# An antibody Fv against a PUA RNA-binding domain protein

Our target is a PUA RNA-binding domain-containing protein from Sordariomyceta, possibly just one domain of it: MGDDKTQEWMNKLAGKTLGDEPSSETSFCKRDLPQQTRVIEPGMMVTKDFNPDRLNVHVKEDGTVSHVSHG

We start from this Fv, its heavy (HC) and light (LC) chains each numbered sequentially: VH: QVQLQQSGAELAKPGASVNLSCKASGYTFTDDDMHWVKQRPGQGLEWIGYIDPDIDFTSYNQQFKDKATLTADKSSSTAYMQLSRLTYEDSSVYYCARLPLLRGESYYALAVWGTGTTVTVSS VL: DVLMTQIPLSLPVSLGDQASISCRSSQNLLNSQGNISLEWYLQKPGQSPKLLIYKASDRLSGVPDRFSGSGSGTDFTLKISRVEAEDLGVYYCFQILMTPLTFGSGTKLEIK

Here is the predicted structure of the unmutated complex.
Amino acid sequence: MGDDKTQEWMNKLAGKTLGDEPSSETSFCKRDLPQQTRVIEPGMMVTKDFNPDRLNVHVKEDGTVSHVSHG
Amino acid sequence: QVQLQQSGAELAKPGASVNLSCKASGYTFTDDDMHWVKQRPGQGLEWIGYIDPDIDFTSYNQQFKDKATLTADKSSSTAYMQLSRLTYEDSSVYYCARLPLLRGESYYALAVWGTGTTVTVSS
Amino acid sequence: DVLMTQIPLSLPVSLGDQASISCRSSQNLLNSQGNISLEWYLQKPGQSPKLLIYKASDRLSGVPDRFSGSGSGTDFTLKISRVEAEDLGVYYCFQILMTPLTFGSGTKLEIK
């Protein structure tokens, strides 16, 4: 159940950039992300709390999504 | 009361190494990251890096990755910084600083600082 | 790396004056949780730095209300409404958005 939701978002986001324009094959509209989402860039300081409903979206230096998790 | 007690002044020769300690009390040592900051005489503050003592994770400012080594001893609630291959430019005051979540916040800040350790590199 | 530019470097004042210190970052400091990752520290002569302001504008408990922080994006200001002798020292802005964490160069608040 939880793994299915994480995998669903991984399928939607992997390899895409995040932006303000409508989603396409190469980009995803940030407004369509869940309300509890944090986008994590390389080197960002993030709190160590655990929130099972929060989507963590990790992006690479080039701006593309590498992976996601819930926590 | 939360306190960070730093070790005493160090006098070293160029090329030597020194080990600085930062003993924590008044909180659970493994709960929070420990940061290290350099201040040359009459100069500003430079961030060196931090250690998460719960998992022994370290992150370094690139400028210091070949100079400083951060470790922690959970049993004594003490963080350490080794400075290697010392030069005159390493003469400074070195601070440790605790990075807790501020009370009632989902936000970190360097809320507690040690008193600093002066390192003097002289031939 | 996020560069932090502070002005002025030296700010001579008379007791009771208003003081204003500016800090500019090379990039926006808003984090993904909606908090501005900008802090102000005071280092009094012979002492360790002390936290005054976090999230650009929130005073740490015990900090007098004559200190106020403001700003967003890349431009931030610390104001002291009526400078007292205990306020003298060097003020640093500091970004905690991403490593390497960086301080501004400092502003020395001193008596004319």

Every structure and outcome here is a computer prediction, and none is measured.

## CDR-L3 and the heavy-chain loops

We begin with HC D32S, LC Q33S and LC M98D together. HC D32 grazes the target's K48, LC Q33 brushes its R38, T47 and R54, and LC M98 rests on its M44. These swaps likely disfavor complex formation, and strongly. No reliable pose emerges. Putting a charge against methionine may be costly, but we can't separate the swaps.

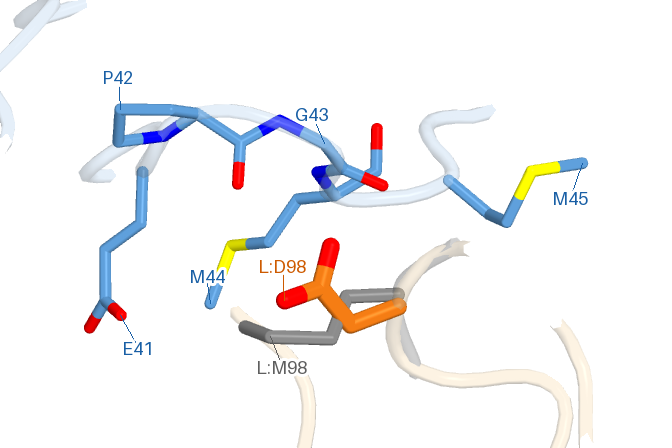
LC M98D near target E41, G43, M44 and M45, with the old side chain gray, the new one orange and the target blue. Here and below, any dashes link polar atoms that lie close in one sampled model; the discussion ignores those that don't recur across predictions.

Next comes HC Y108L, in CDR-H3. The tyrosine lies against target T47 and hydrogen-bonds to the backbone of K48. Here's my read: probably a gain in affinity, so this candidate becomes the parent, the design we build on. The leucine holds no steady contact, though HC L101 now reaches target M45. Perhaps a smaller side chain lets the loop settle better, but the contacts alone don't explain it.

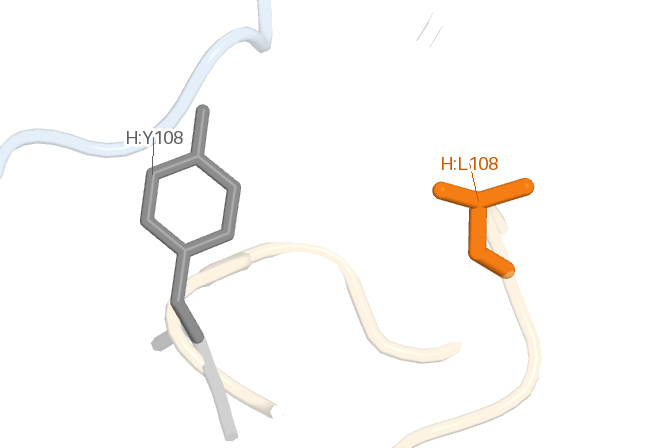
HC Y108L, with no target residue near enough to draw.

Now take HC Y50I, HC L102S and LC T99L. HC Y50 sits on target M45, HC L102 sits on T47, and LC T99 makes a backbone-to-backbone hydrogen bond with G43. For binding, the prediction is very unfavorable. The model finds no convincing arrangement. Losing an aromatic ring, a nonpolar contact or a hydroxyl could each contribute.

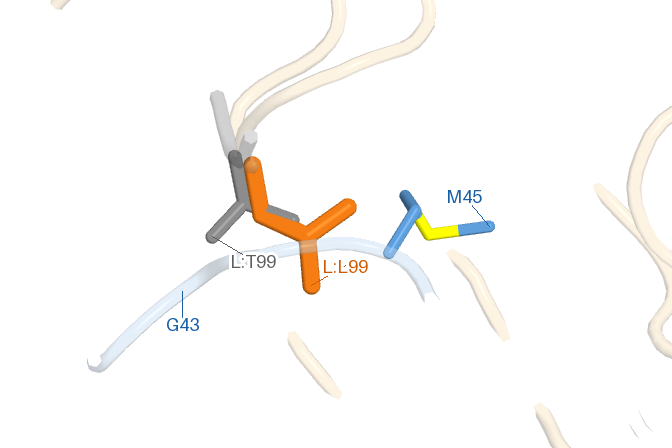
LC T99L beside target G43 and M45.

LC L97N changes a CDR-L3 residue whose backbone pairs with that of target M45. In this binder, the swap is not expected to alter binding, and the parent stays. Asparagine keeps the hydrogen bond, and LC M98 picks up target G43. A bond made by the main chain can presumably survive a change of side chain.

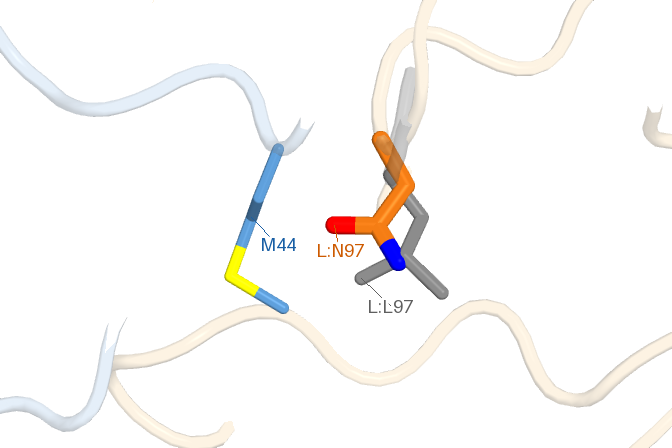
LC L97N beside target M44.

## CDR-L1, CDR-L3 and CDR-H3

In CDR-L1 we try LC S32E. The serine nestles against target V39 and hydrogen-bonds to its backbone. Computationally, this candidate binds comparably to the parent, which we keep. Glutamate gives up V39 and leans on target R38, while LC Q33 loses R38. HC L108 also gains target T47 as HC L101 leaves M45. It looks like an even trade.

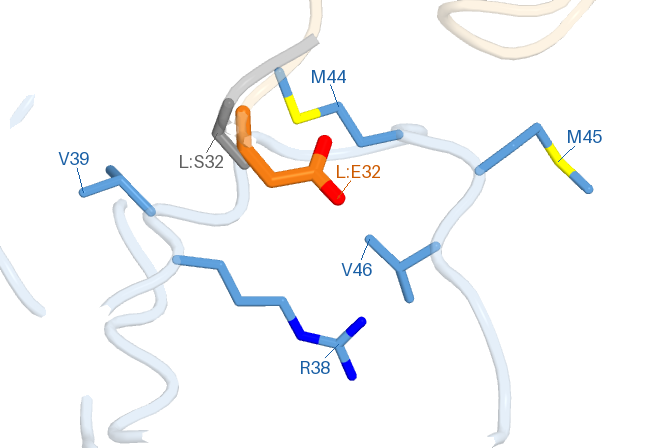
LC S32E with target R38, V39, M44, M45 and V46.

The next candidate combines HC L102I, LC N31S and LC I96L. HC L102 touches target T47, LC N31 has no regular partner, and LC I96 only skims M45. The combination likely disfavors complex formation. HC I102 lets go of the target, and the LC positions behave as before. Again HC L108 gains T47 and HC L101 loses M45. Isoleucine's branching near the backbone may fit poorly, though that swap isn't isolated.

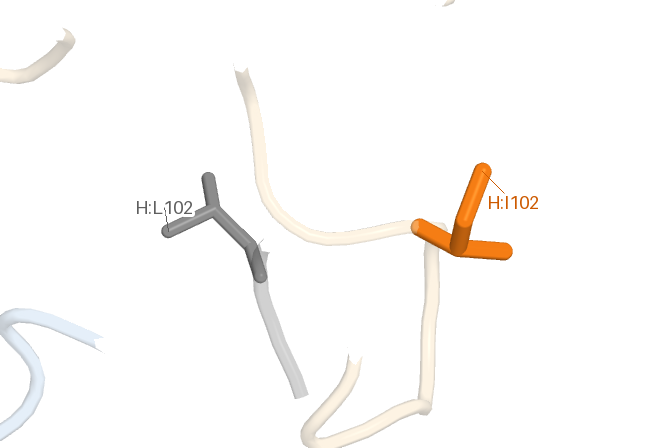
HC L102I, with no target residue within drawing range.

Here is LC M98N alone, replacing the methionine that lies on target M44. My read: probably a large loss in affinity. The complex no longer has a dependable pose. Both aspartate and asparagine here have now accompanied a collapse, so I infer that this spot needs methionine's long, nonpolar side chain.

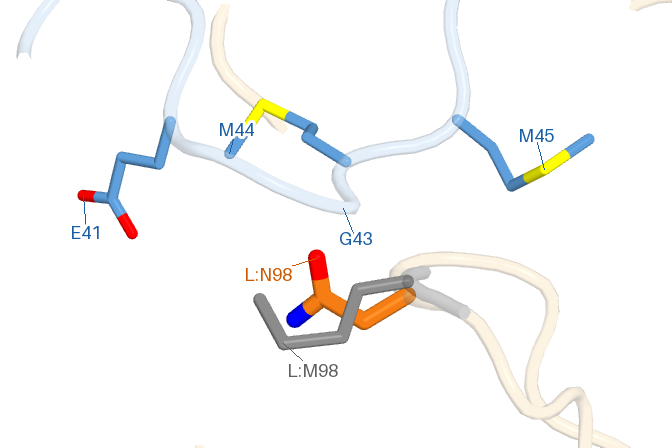
LC M98N near target E41, G43, M44 and M45.

## Around the target's K48

HC L101K puts a lysine where leucine touches target M45. The predicted effect on binding: essentially none, so the parent stands. The lysine lies along target K48, their backbones hydrogen-bonded, and HC L108 spreads over M45, V46 and T47. But HC D33 loses its salt bridge to K48, which may cancel those gains.

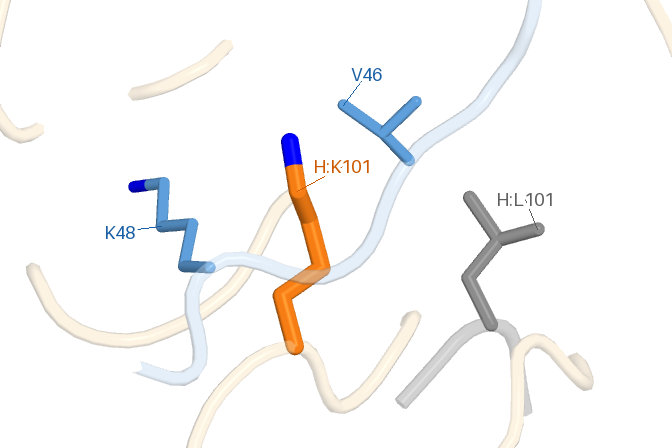
HC L101K with target V46 and K48.

HC D52E lengthens a CDR-H2 acid that forms a salt bridge with target K48. In this binder, the swap is predicted to leave binding about the same, and we don't keep it. The bridge survives, while HC L108 gains target T47 and HC L101 leaves M45. A flexible lysine can plausibly meet either acid.

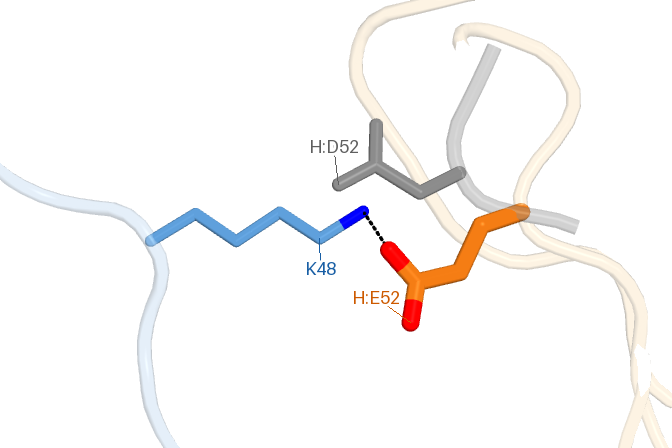
HC D52E facing target K48.

## The target's R38, R54 and residues 44 to 49

Now consider HC A111D, LC Q33E and LC S37N. Only LC Q33 has a steady contact, against target R38. Computationally, this candidate binds more favorably than the parent, and all three swaps go forward. LC E33 stays on R38 and adds a salt bridge to target R54, while the other new residues have no lasting contact. HC L108 gains target T47, LC L97 gains M44, and HC L101 leaves M45. An acid beside arginines is the natural explanation, although it isn't tested alone.

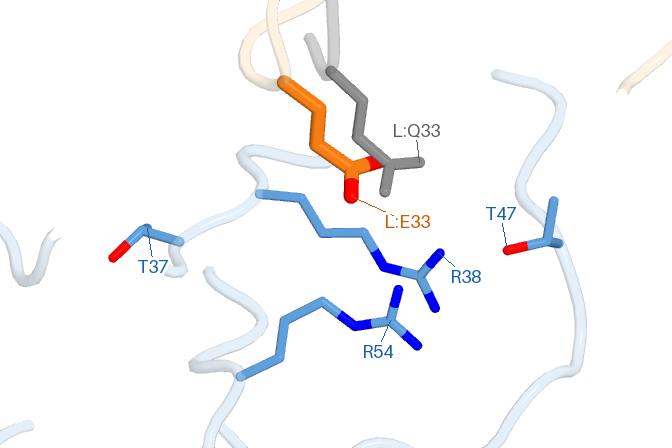
LC Q33E among target T37, R38, T47 and R54.

Next are HC H35Y, HC S106H and LC L97W. HC H35 grazes target M45, HC S106 grazes T47 and D49, and LC L97 rests on M44 while pairing with M45's backbone. These swaps likely disfavor complex formation. Yet the tyrosine and tryptophan keep the old contacts, the histidine touches and hydrogen-bonds to target D49, and LC M98 gains G43. The contacts don't account for the loss, though larger rings may crowd the loops.

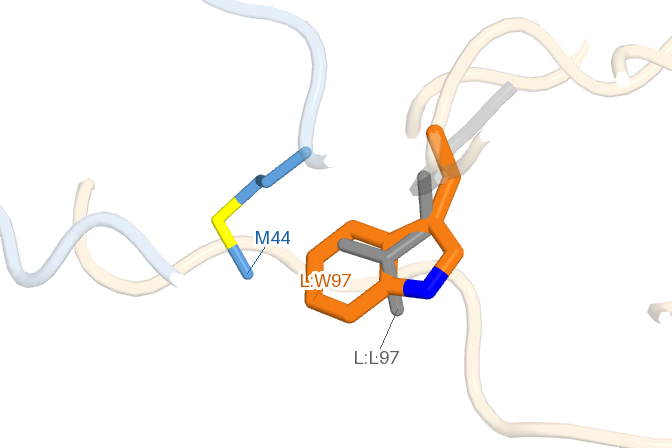
LC L97W beside target M44.

HC D33V replaces a CDR-H1 acid that is salt-bridged to target K48. Here's my read: probably a loss in affinity. Valine makes no steady contact, and LC L101 slips off target M45. The missing charge pair is the likely cause, this time with no new contacts to compensate.

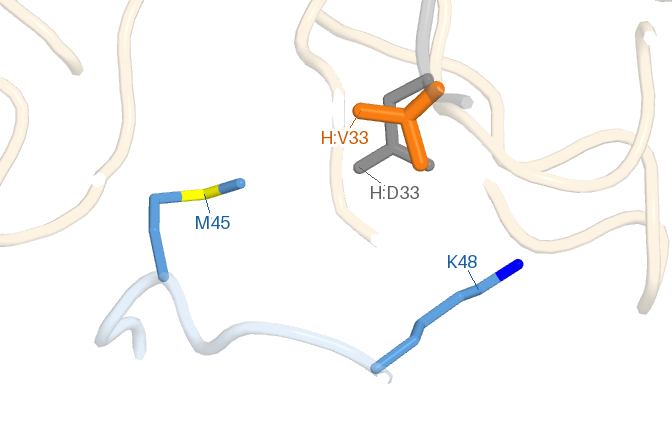
HC D33V with target M45 and K48.

We turn to HC D31Y, HC L101N and HC L102Y. In the current parent, HC D31 brushes target K48, both leucines lie against it, and HC L101 also shares a backbone hydrogen bond with it. The forecast for binding: no real change, so the parent remains. HC N101 still touches K48 and bonds to its backbone, HC Y102 just reaches target D49, and HC Y31 holds nothing. HC position 101 apparently needn't be hydrophobic.

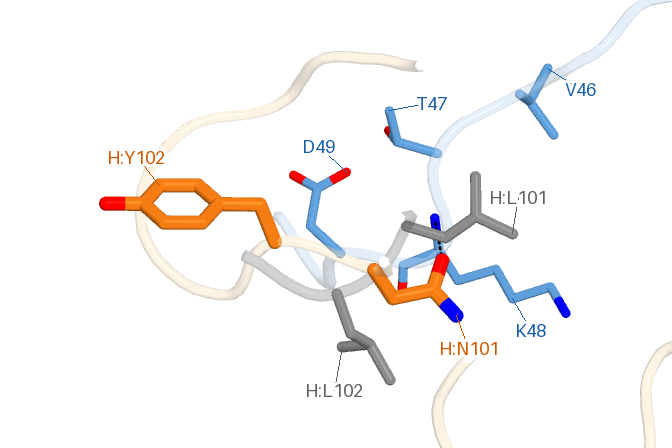
HC L101N and HC L102Y along target V46, T47, K48 and D49.

Now try HC S106A, HC L108V and LC S32R. HC S106 skims target T47 and D49, HC L108 by now covers M45, V46 and T47, and LC S32 touches V39 and bonds to its backbone. In this binder, the set is predicted to reduce binding sharply. The alanine loses touch, the valine hardly reaches T47, and LC L97 leaves target M44. The arginine stays against V39 but loses the hydrogen bond and approaches target K30. Both charge repulsion and lost packing could be responsible.

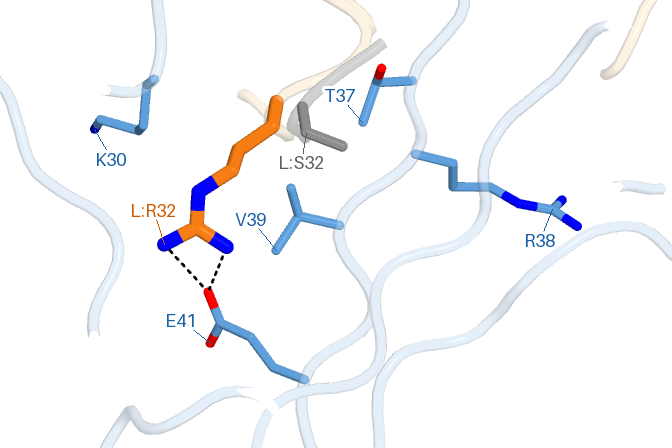
LC S32R near target K30, T37, R38, V39 and E41.

Then we have HC D32S, HC F57K and HC L101D. Of the old residues, only HC L101 engages the target steadily, lying against K48 with a backbone hydrogen bond. Computationally, this candidate compares favorably with the parent and replaces it. HC S32 grazes K48, while HC K57 and HC D101 have no stable partner. But the backbone of HC T30 now hydrogen-bonds to K48, and HC L102 and HC S106 settle on target D49. The benefit may be indirect, through loop rearrangement, and no single swap can claim it.

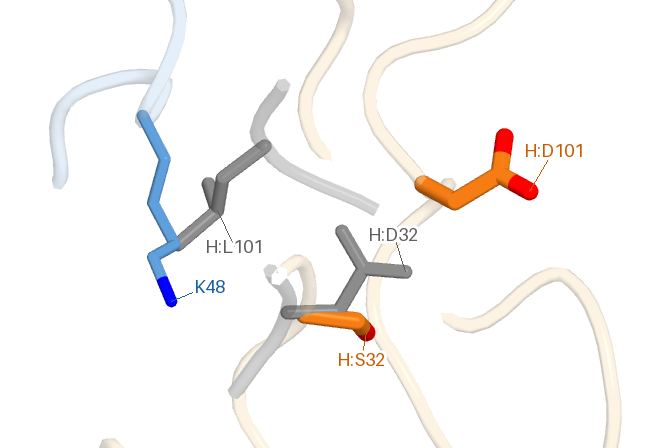
HC L101D and HC D32S near target K48.

## What this target asks of a binder

The best design carries HC D32S, F57K, L101D, Y108L and A111D, plus LC Q33E and S37N. Its interface is confidently modelled, and it is predicted to bind far better than the start: VH: QVQLQQSGAELAKPGASVNLSCKASGYTFTDSDMHWVKQRPGQGLEWIGYIDPDIDKTSYNQQFKDKATLTADKSSSTAYMQLSRLTYEDSSVYYCARLPDLRGESYLALDVWGTGTTVTVSS VL: DVLMTQIPLSLPVSLGDQASISCRSSQNLLNSEGNINLEWYLQKPGQSPKLLIYKASDRLSGVPDRFSGSGSGTDFTLKISRVEAEDLGVYYCFQILMTPLTFGSGTKLEIK

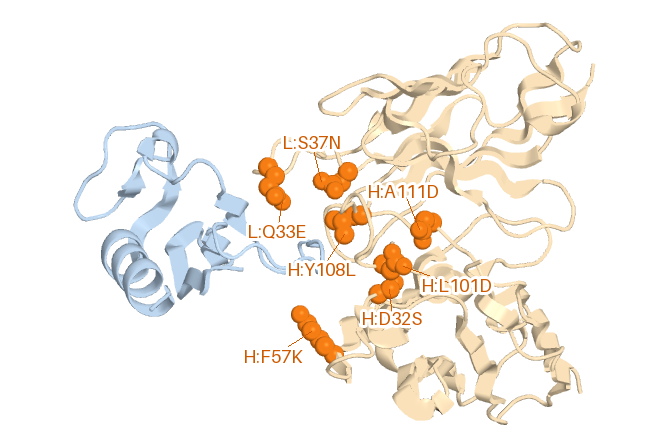
The whole final complex, target pale blue and binder pale orange, with changed side chains as orange spheres.

The predictions favor acids facing the target's basic residues. That means aspartate at HC 33 and either acid at HC 52 for K48, and probably glutamate at LC 33 for R38 and R54.

They also favor nonpolar cover over target M44 through T47. The clearest cases are methionine at LC 98 and leucine rather than tyrosine at HC 108. HC Y50 and LC L101 rest on target M45, and HC L102 on K48 and D49, though none is swapped alone. LC L97 and LC T99 supply backbone bonds to target M45 and G43, and LC S32 holds V39.

There is modelled latitude for asparagine at LC 97, glutamate at LC 32 and polar residues at HC 101. The predictions argue against short polar side chains at LC 98 and against valine in place of the acid at HC 33. More tentatively, since the evidence comes from combined swaps, they discourage a positive charge near target K30, shrinking HC L108, and adding several bulky rings at once.